# Changes to a minibinder against a Nitrospira sortilin-domain protein

The target was the Sortilin N-terminal domain-containing protein from Nitrospira.

Target sequence: MASMALGVNAIEIDQTNPTIVYAGTTKGLFRTVNKGEQWERIGQSLPDPFISSLLLHPTEPSQLYVGGPKGVWKSSDSGKTWQAINQGITTLNMRALAMSTKNPQMLYAGTNGSGLYRSTDAGATWTAVPLTAAPVSSQ

Starting binder: MYSVSANYFPYRGQPYLLITIYNDESSYLMVIRYYDTEDGLDVEVEIVDGDSDLPDDVKELVLEIARRAR

Structure prediction before any mutation:
């Protein structure tokens, strides 16, 4: 990691075991099991190392979600394997993810330019959510 | 007291933030758009999950998040 410019875009702490932390960066997804003393790169099977957003399920820490240039991806095995979960999304470049803490089946994804999507089935399907803001006039 | 996550996304030439704010008692998930006015920074708040009546401390936290994102 020396001399490489590495932007950290997201940090998620496993609330069931806070020695475990995940970091989504411009050059990969990283995991520590010792409070950041040592980091390992995971998610090499993801199609793009740029991680724009990262979610960790609050009570099922084996479940992770990442957003990046090639969409939303889900792991159910603590980041060992990943599945694309983009049904209903037409623009895959993801900039933002959020999870409802009271209902973790509910997710939101903000795209690069095509608005907001919501899932109520933990990312299996997505529907567009209208935003009320008008376009910037002449700007 | 609150846990906060905020992520930027652009839409229709405007900056938006997808924000989660929560503690043991309350949970707010919202989308805001932020913009400059002649009186300073302002936000348009959309609540896509949770209570639409934001407490004053949450409103102030949203403004601080928007200031830092700008």
């Amino acid at each position: 990691m020396a001399s490489m410019a590495l932007g950290v875009n997201a940090i998620e702490i496993d609330q069931t075991n806070p020695t475990i932390v995940y970091a989504g960066t411009t050059k990969g997804l990283f995991r520590t099991v010792n409070k950041g003393e040592q980091w390992e790169r995971i998610g090499q099977s993801l199609p793009d190392p740029f991680i724009s957003s990262l979610l960790l399920h609050p009570t099922e820490p084996s479940q992770l979600y990442v957003g990046g240039p090639k969409g939303v991806w889900k792991s159910s095995d603590s980041g060992k394997t990943w599945q694309a979960i983009n049904q209903g999304i037409t623009t895959l470049n993801m900039r933002a993810l959020a999870m409802s803490t009271k209902n973790p089946q509910m997710l939101y994804a903000g795209t690069n330019g095509s608005g907001l999507y919501r899932s109520t089935d933990a990312g299996a399907t997505w529907t567009a959510v209208p935003l009320t803001a008008a376009p910037v006039s002449s700007q | 007291m609150y846990s906060v996550s905020a992520n930027y996304f652009p839409y229709r030439g405007q900056p938006y933030l997808l924000i989660t704010i929560y503690n043991d008692e309350s949970s707010y998930l919202m989308v805001i758009r932020y913009y400059d006015t002649e009186d300073g920074l302002d936000v348009e708040v959309e609540i896509v999950d949770g209570d639409s009546d934001l407490p004053d401390d949450v409103k102030e936290l949203v403004l601080e998040i928007a200031r830092r994102a700008r």

Every structure and every effect on binding described here was predicted by computation, and none was measured.

Trial 1. L29->T, on the binder's third strand, underperformed the starting design in silico. The leucine had rested against the target's A98, M99, S100 and Y108, and the threonine reached only Y108. New hydrogen bonds elsewhere, including one from binder T20 to the backbone of target M99, did not make up the difference. Threonine is shorter and more polar, so it probably covered this patch less well. The starting design remained the baseline.

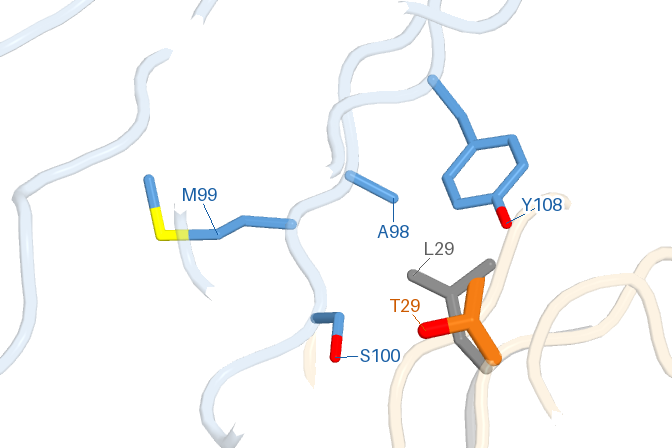
L29->T beside target A98, M99, S100 and Y108, with the old side chain in gray, the new one in orange and the target's residues in blue. Each close-up shows one of several predicted models, with close polar atoms joined by dashes; the text counts only contacts that most of the models share.

Trial 2. Y16->F, on the second strand, performed about level with the baseline in silico. Either ring lay against the target's L131. Since the two residues differ only by a hydroxyl, that group apparently added little to this nonpolar contact. Y16 stayed.

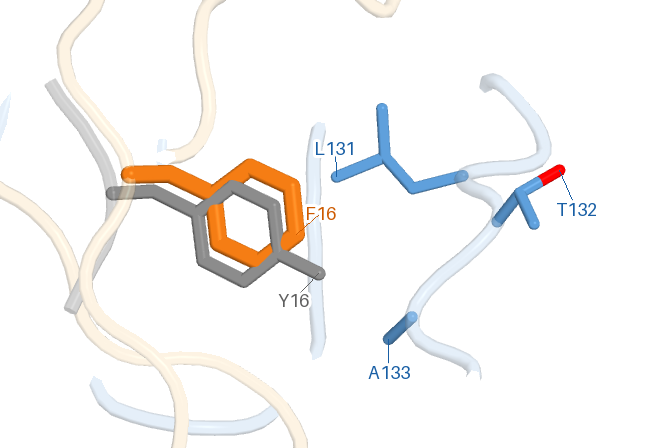
Y16->F near target L131, T132 and A133.

Trial 3. With L29->W, the binder underperformed by a wide margin in silico. The model could no longer place it reliably on the target, so there were no new contacts to inspect. A plausible reading is that the large, rigid indole did not fit the space leucine had occupied beside target A98 and Y108. Having tried both a smaller and a larger residue here, we still had leucine.

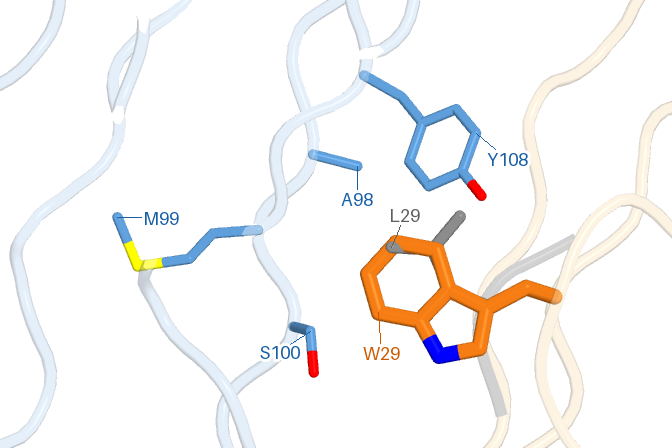
L29->W with target A98, M99, S100 and Y108.

Trial 4. Y11->S/Y22->K, on the first and second strands, fell far short of the baseline in silico. Again no dependable binding pose emerged. Binder Y11 had lain across the target's G113, S114 and G115 and touched L131, while binder Y22 had hydrogen-bonded to target Q15 and leaned on T101. Glycines leave the backbone exposed, which suits a flat ring, and serine is too small to cover such a surface. But both tyrosines went at once, so we could not divide the blame. Neither change was kept.

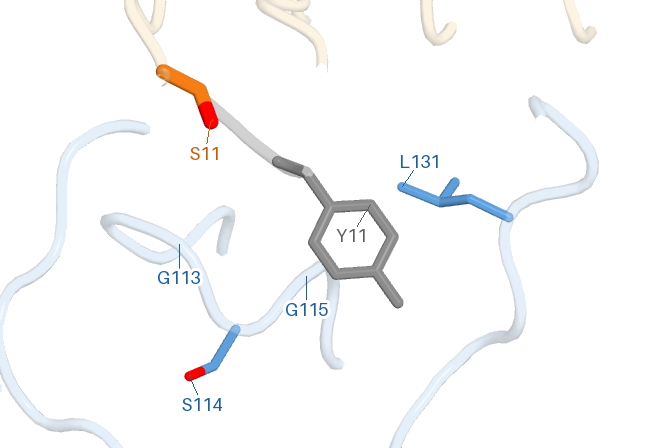
Y11->S, laid onto the earlier design's pose, with target G113, S114, G115 and L131.

Trial 5. E46->Q, on the fourth strand, outperformed the baseline in silico. The glutamate had touched the target's L131 and hydrogen-bonded to T132, including its backbone. The glutamine kept the L131 contact and a bond to the T132 backbone, nestled against T132, and added a hydrogen bond to the backbone of target P130. That makes chemical sense: proline's backbone offers only a carbonyl oxygen, to which an amide can donate a hydrogen and a charged carboxylate cannot. Removing a charge next to a leucine may have helped too. This design became the baseline.

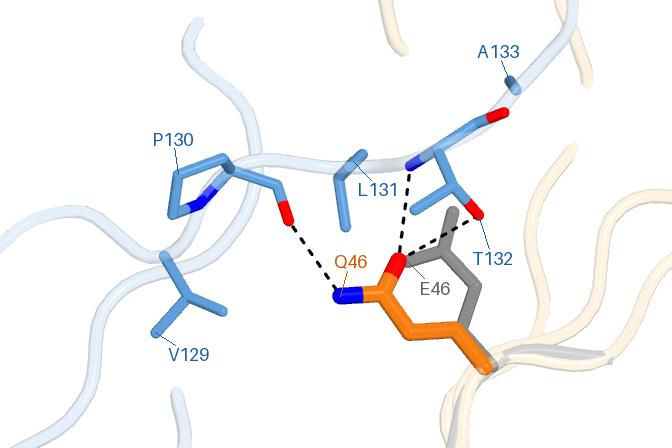
E46->Q along the target loop of V129, P130, L131, T132 and A133.

Trial 6. Next came N7->Q, on the first strand, which outperformed the new baseline in silico. The asparagine had simply rested on the target's A96. Glutamine carries the same amide on a chain one carbon longer, and it kept that contact while reaching the backbone of target L97 with a hydrogen bond. Across the interface, binder D49 gained a hydrogen bond to target Y108, and binder L18 lost touch with that ring. The extra reach may have contributed to the gain, although it was not the only thing that shifted. Q7 joined Q46 in the baseline.

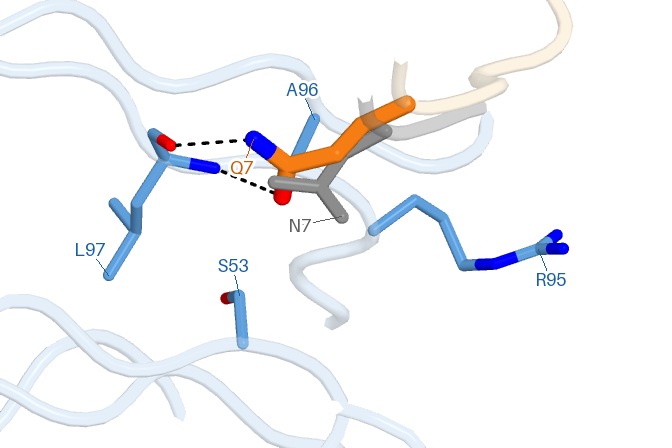
N7->Q near target S53, R95, A96 and L97.

Trial 7. The pair Q7->V/R12->I underperformed heavily in silico. Valine still touched the target's A96 but had no polar group for the L97 backbone. Binder position 12, in a loop, had no lasting contact with the target as either arginine or isoleucine. Nearby, binder Y8 and F9 lost their contacts with target R95, and binder Y11 lost G113, which suggests that the first strand sat differently. This trial could not say which change was responsible, and both were dropped.

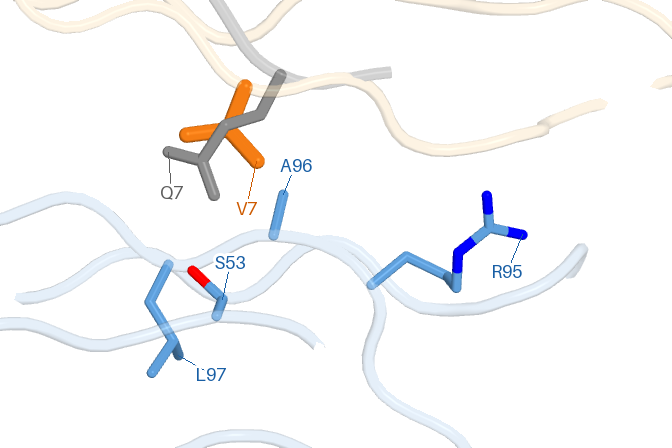
Q7->V with target S53, R95, A96 and L97.

Trial 8. Y8->G, also on the first strand, neither outperformed nor underperformed in silico. The tyrosine had leaned on the target's R95, whereas glycine only grazed R95 and A96. Meanwhile binder Q7 picked up a hydrogen bond to target S53. Either the ring contributed little or the new bond offset its loss, so a visible contact need not be an essential one. The baseline kept Y8.

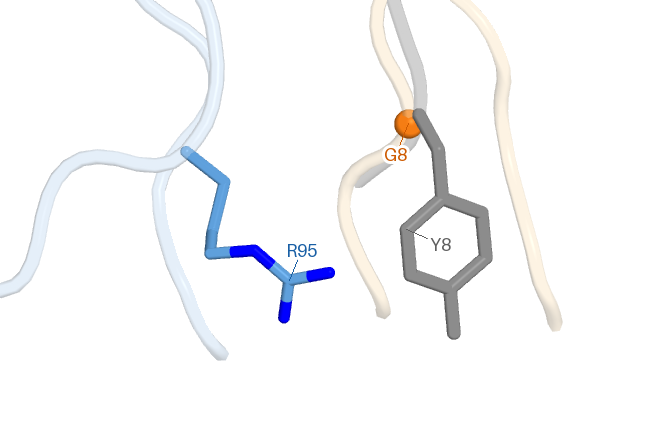
Y8->G next to target R95.

Trial 9. For E44->D, on the fourth strand, the in silico result was essentially a tie. The glutamate had only brushed the target's T132, and the shorter aspartate brushed A133 and P135 instead. The charge was the same and neither side chain engaged the target firmly, which may be why length hardly mattered. E44 was retained.

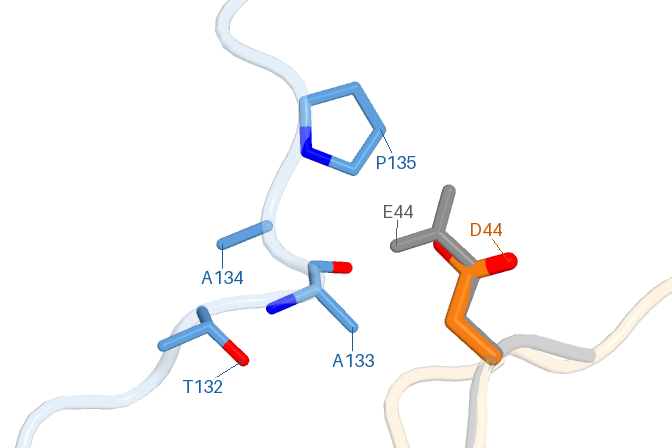
E44->D beside target T132, A133, A134 and P135.

Trial 10. Q7->G roughly matched the baseline in silico. Glycine made only a glancing contact with the target's A96, and the side-chain hydrogen bond to L97 was gone. At target Y108, binder L18 regained its contact and binder D49 lost its hydrogen bond. This should temper our reading of trial 6: if the whole side chain could go at no clear cost, the bond to L97 was evidently dispensable. The contacts did not explain why glycine kept pace with glutamine when asparagine had not. Q7 stayed.

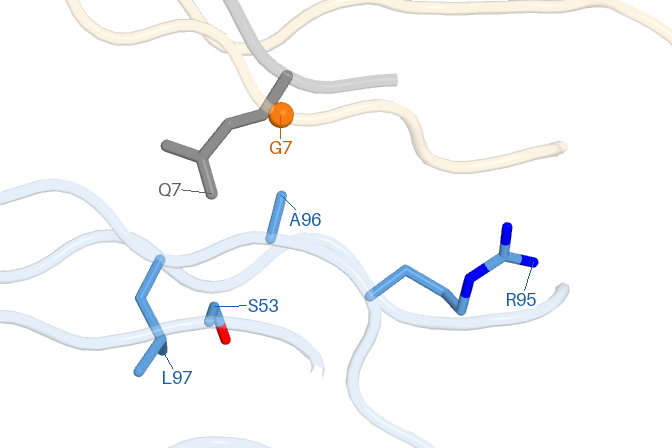
Q7->G near target S53, R95, A96 and L97.

Trial 11. F9->Y, on the first strand, underperformed sharply in silico. The phenylalanine had been lodged among the target's R95, G110, G115, L116 and L131. Tyrosine kept these neighbors except for L131, and binder L18 also came away from target L97. The likely problem was the hydroxyl, which needs both room and a polar partner and may have found neither in this snug site. Recall that the same difference of one oxygen had hardly mattered at binder position 16. F9 was kept.

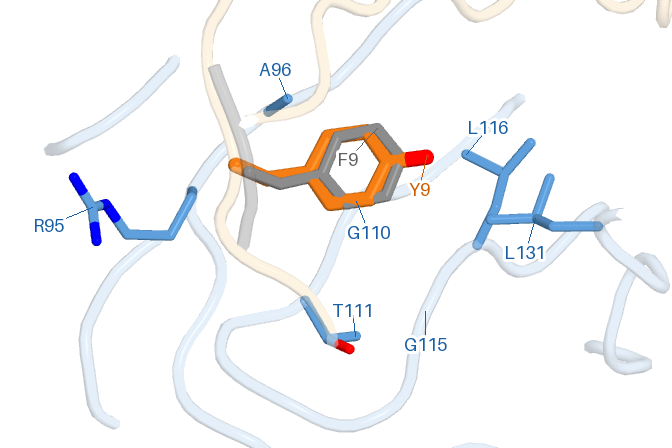
F9->Y among target R95, A96, G110, T111, G115, L116 and L131.

Trial 12. L41->V/I65->A, on the fourth strand and the helix respectively, outperformed the baseline in silico. Neither position made a consistent contact with the target, before or after. At the interface, binder L18 returned to target Y108 and binder D49 lost its hydrogen bond to it, but that same exchange had accompanied a tie in trial 10. The contacts therefore left the gain unexplained. Smaller side chains might have adjusted the binder's own fold, and neither change could be credited alone. Both entered the baseline, alongside Q7 and Q46.

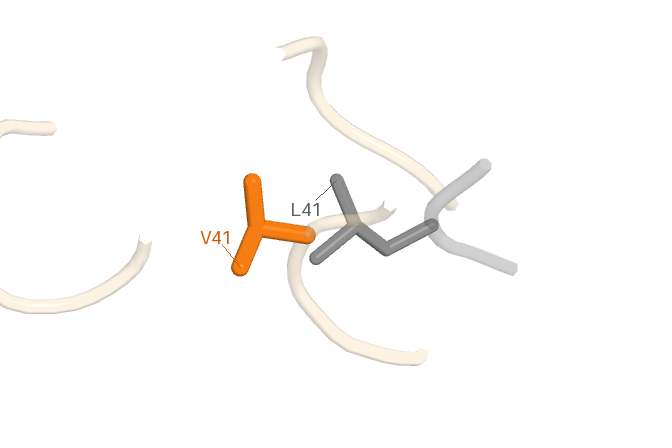
L41->V, with no target residue close enough to be drawn.

Trial 13. L18->Y/L29->Y, on the neighboring second and third strands, underperformed severely in silico. At position 18, tyrosine kept the target's A98, Y108 and L116 but gave up A96 and L97. At position 29, it left A98 and Y108 for S100. The disturbance spread: binder S27 lost its hydrogen bond to target T101, binder V31 lost target L116, and the salt bridge between binder D51 and target K102 broke. The rings were probably too bulky for a surface that leucines had fitted closely. That would agree with the tryptophan in trial 3, though the two changes were not tested separately. Both leucines remained.

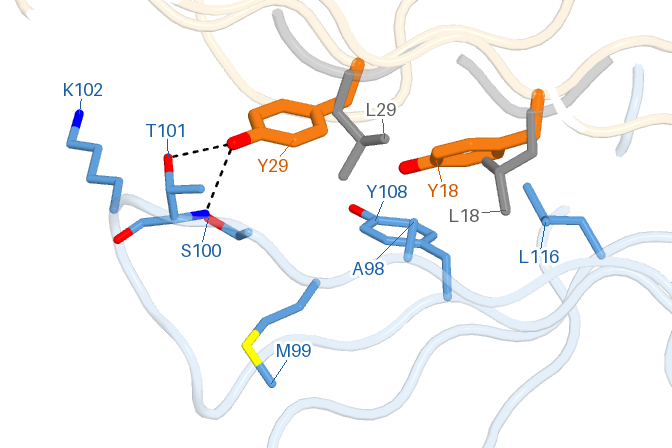
L18->Y/L29->Y with target A98, M99, S100, T101, K102, Y108 and L116.

Trial 14. Y11->K, on the first strand, lagged far behind the baseline in silico. The tyrosine had covered the target's G113, S114, G115 and L131, and with lysine the model found no convincing placement for the binder. This time position 11 had changed alone, so its importance was clearer than in trial 4. Neither a small polar residue nor a long charged one offers a broad, flat face, which is presumably what this loop needed. Y11 stayed.

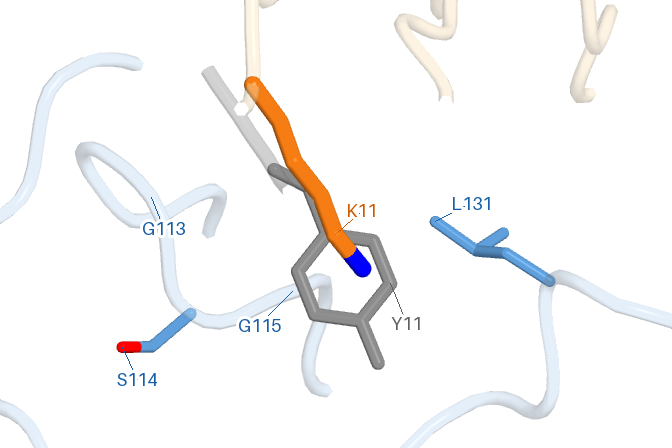
Y11->K over target G113, S114, G115 and L131.

Trial 15. Q7->V, now on its own, underperformed in silico. As before, valine touched the target's A96 without bonding to L97, and this time binder L29 lost target A98. The missing bond was an incomplete explanation, since glycine had done without it. Valine branches close to the backbone and may have sat awkwardly here. The setback was smaller than in trial 7, hinting that R12->I had added to that one, but the baselines differed. Q7 was kept.

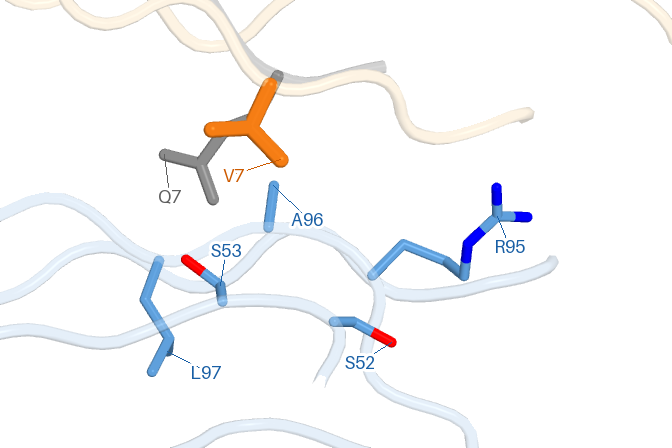
Q7->V near target S52, S53, R95, A96 and L97.

Trial 16. F9->Y/V48->I, on the first and fourth strands, underperformed the baseline in silico. Tyrosine again lost the target's L131, and binder L29 lost target A98. Isoleucine did what valine had done, resting on target Y108 and hydrogen-bonding to it through the binder's backbone. A new backbone hydrogen bond also joined binder V43 to target V136. The loss was milder than with F9->Y alone, but the baseline had changed since then, so we could not credit the isoleucine. Neither change was adopted.

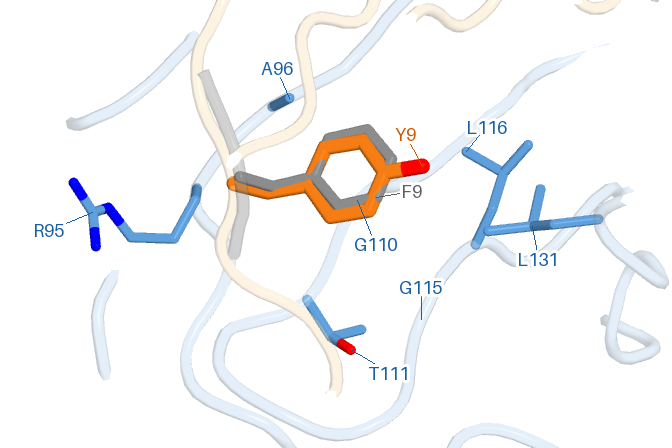
F9->Y with target R95, A96, G110, T111, G115, L116 and L131.

The best design overall was the one from trial 12, carrying N7->Q/L41->V/E46->Q/I65->A. It far outperformed the starting design in silico, and its interface was predicted with confidence.

Final binder: MYSVSAQYFPYRGQPYLLITIYNDESSYLMVIRYYDTEDGVDVEVQIVDGDSDLPDDVKELVLEAARRAR

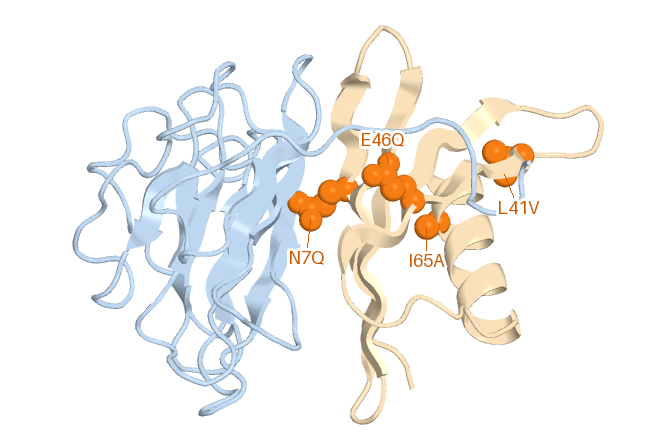
The whole final complex, with the target in pale blue, the binder in pale orange and the side chains that differ from the start as orange spheres.

So what did this target want from a binder? The predictions favored closely fitted nonpolar and aromatic side chains at the center. On the binder's first strand, that meant phenylalanine at position 9, against target G110, L116 and L131, and tyrosine at 11, across the target's G113 to G115 loop. Beside them, they favored keeping leucines at 18 and 29 over the target surface around A98 and Y108, with firmer evidence for 29.

Around that center, the predictions preferred glutamine to glutamate at binder position 46, facing the backbone of target P130 and T132. At binder position 7, glutamine did better than asparagine or valine, though glycine did about as well. Binder positions 8, 16 and 44 tolerated the changes tried, and the smaller pair V41 and A65 helped for reasons the contacts did not reveal. The predictions argued against a hydroxyl on the ring at 9, against giving up the ring at 11, and against either threonine or bulky aromatics in place of the leucine at 29.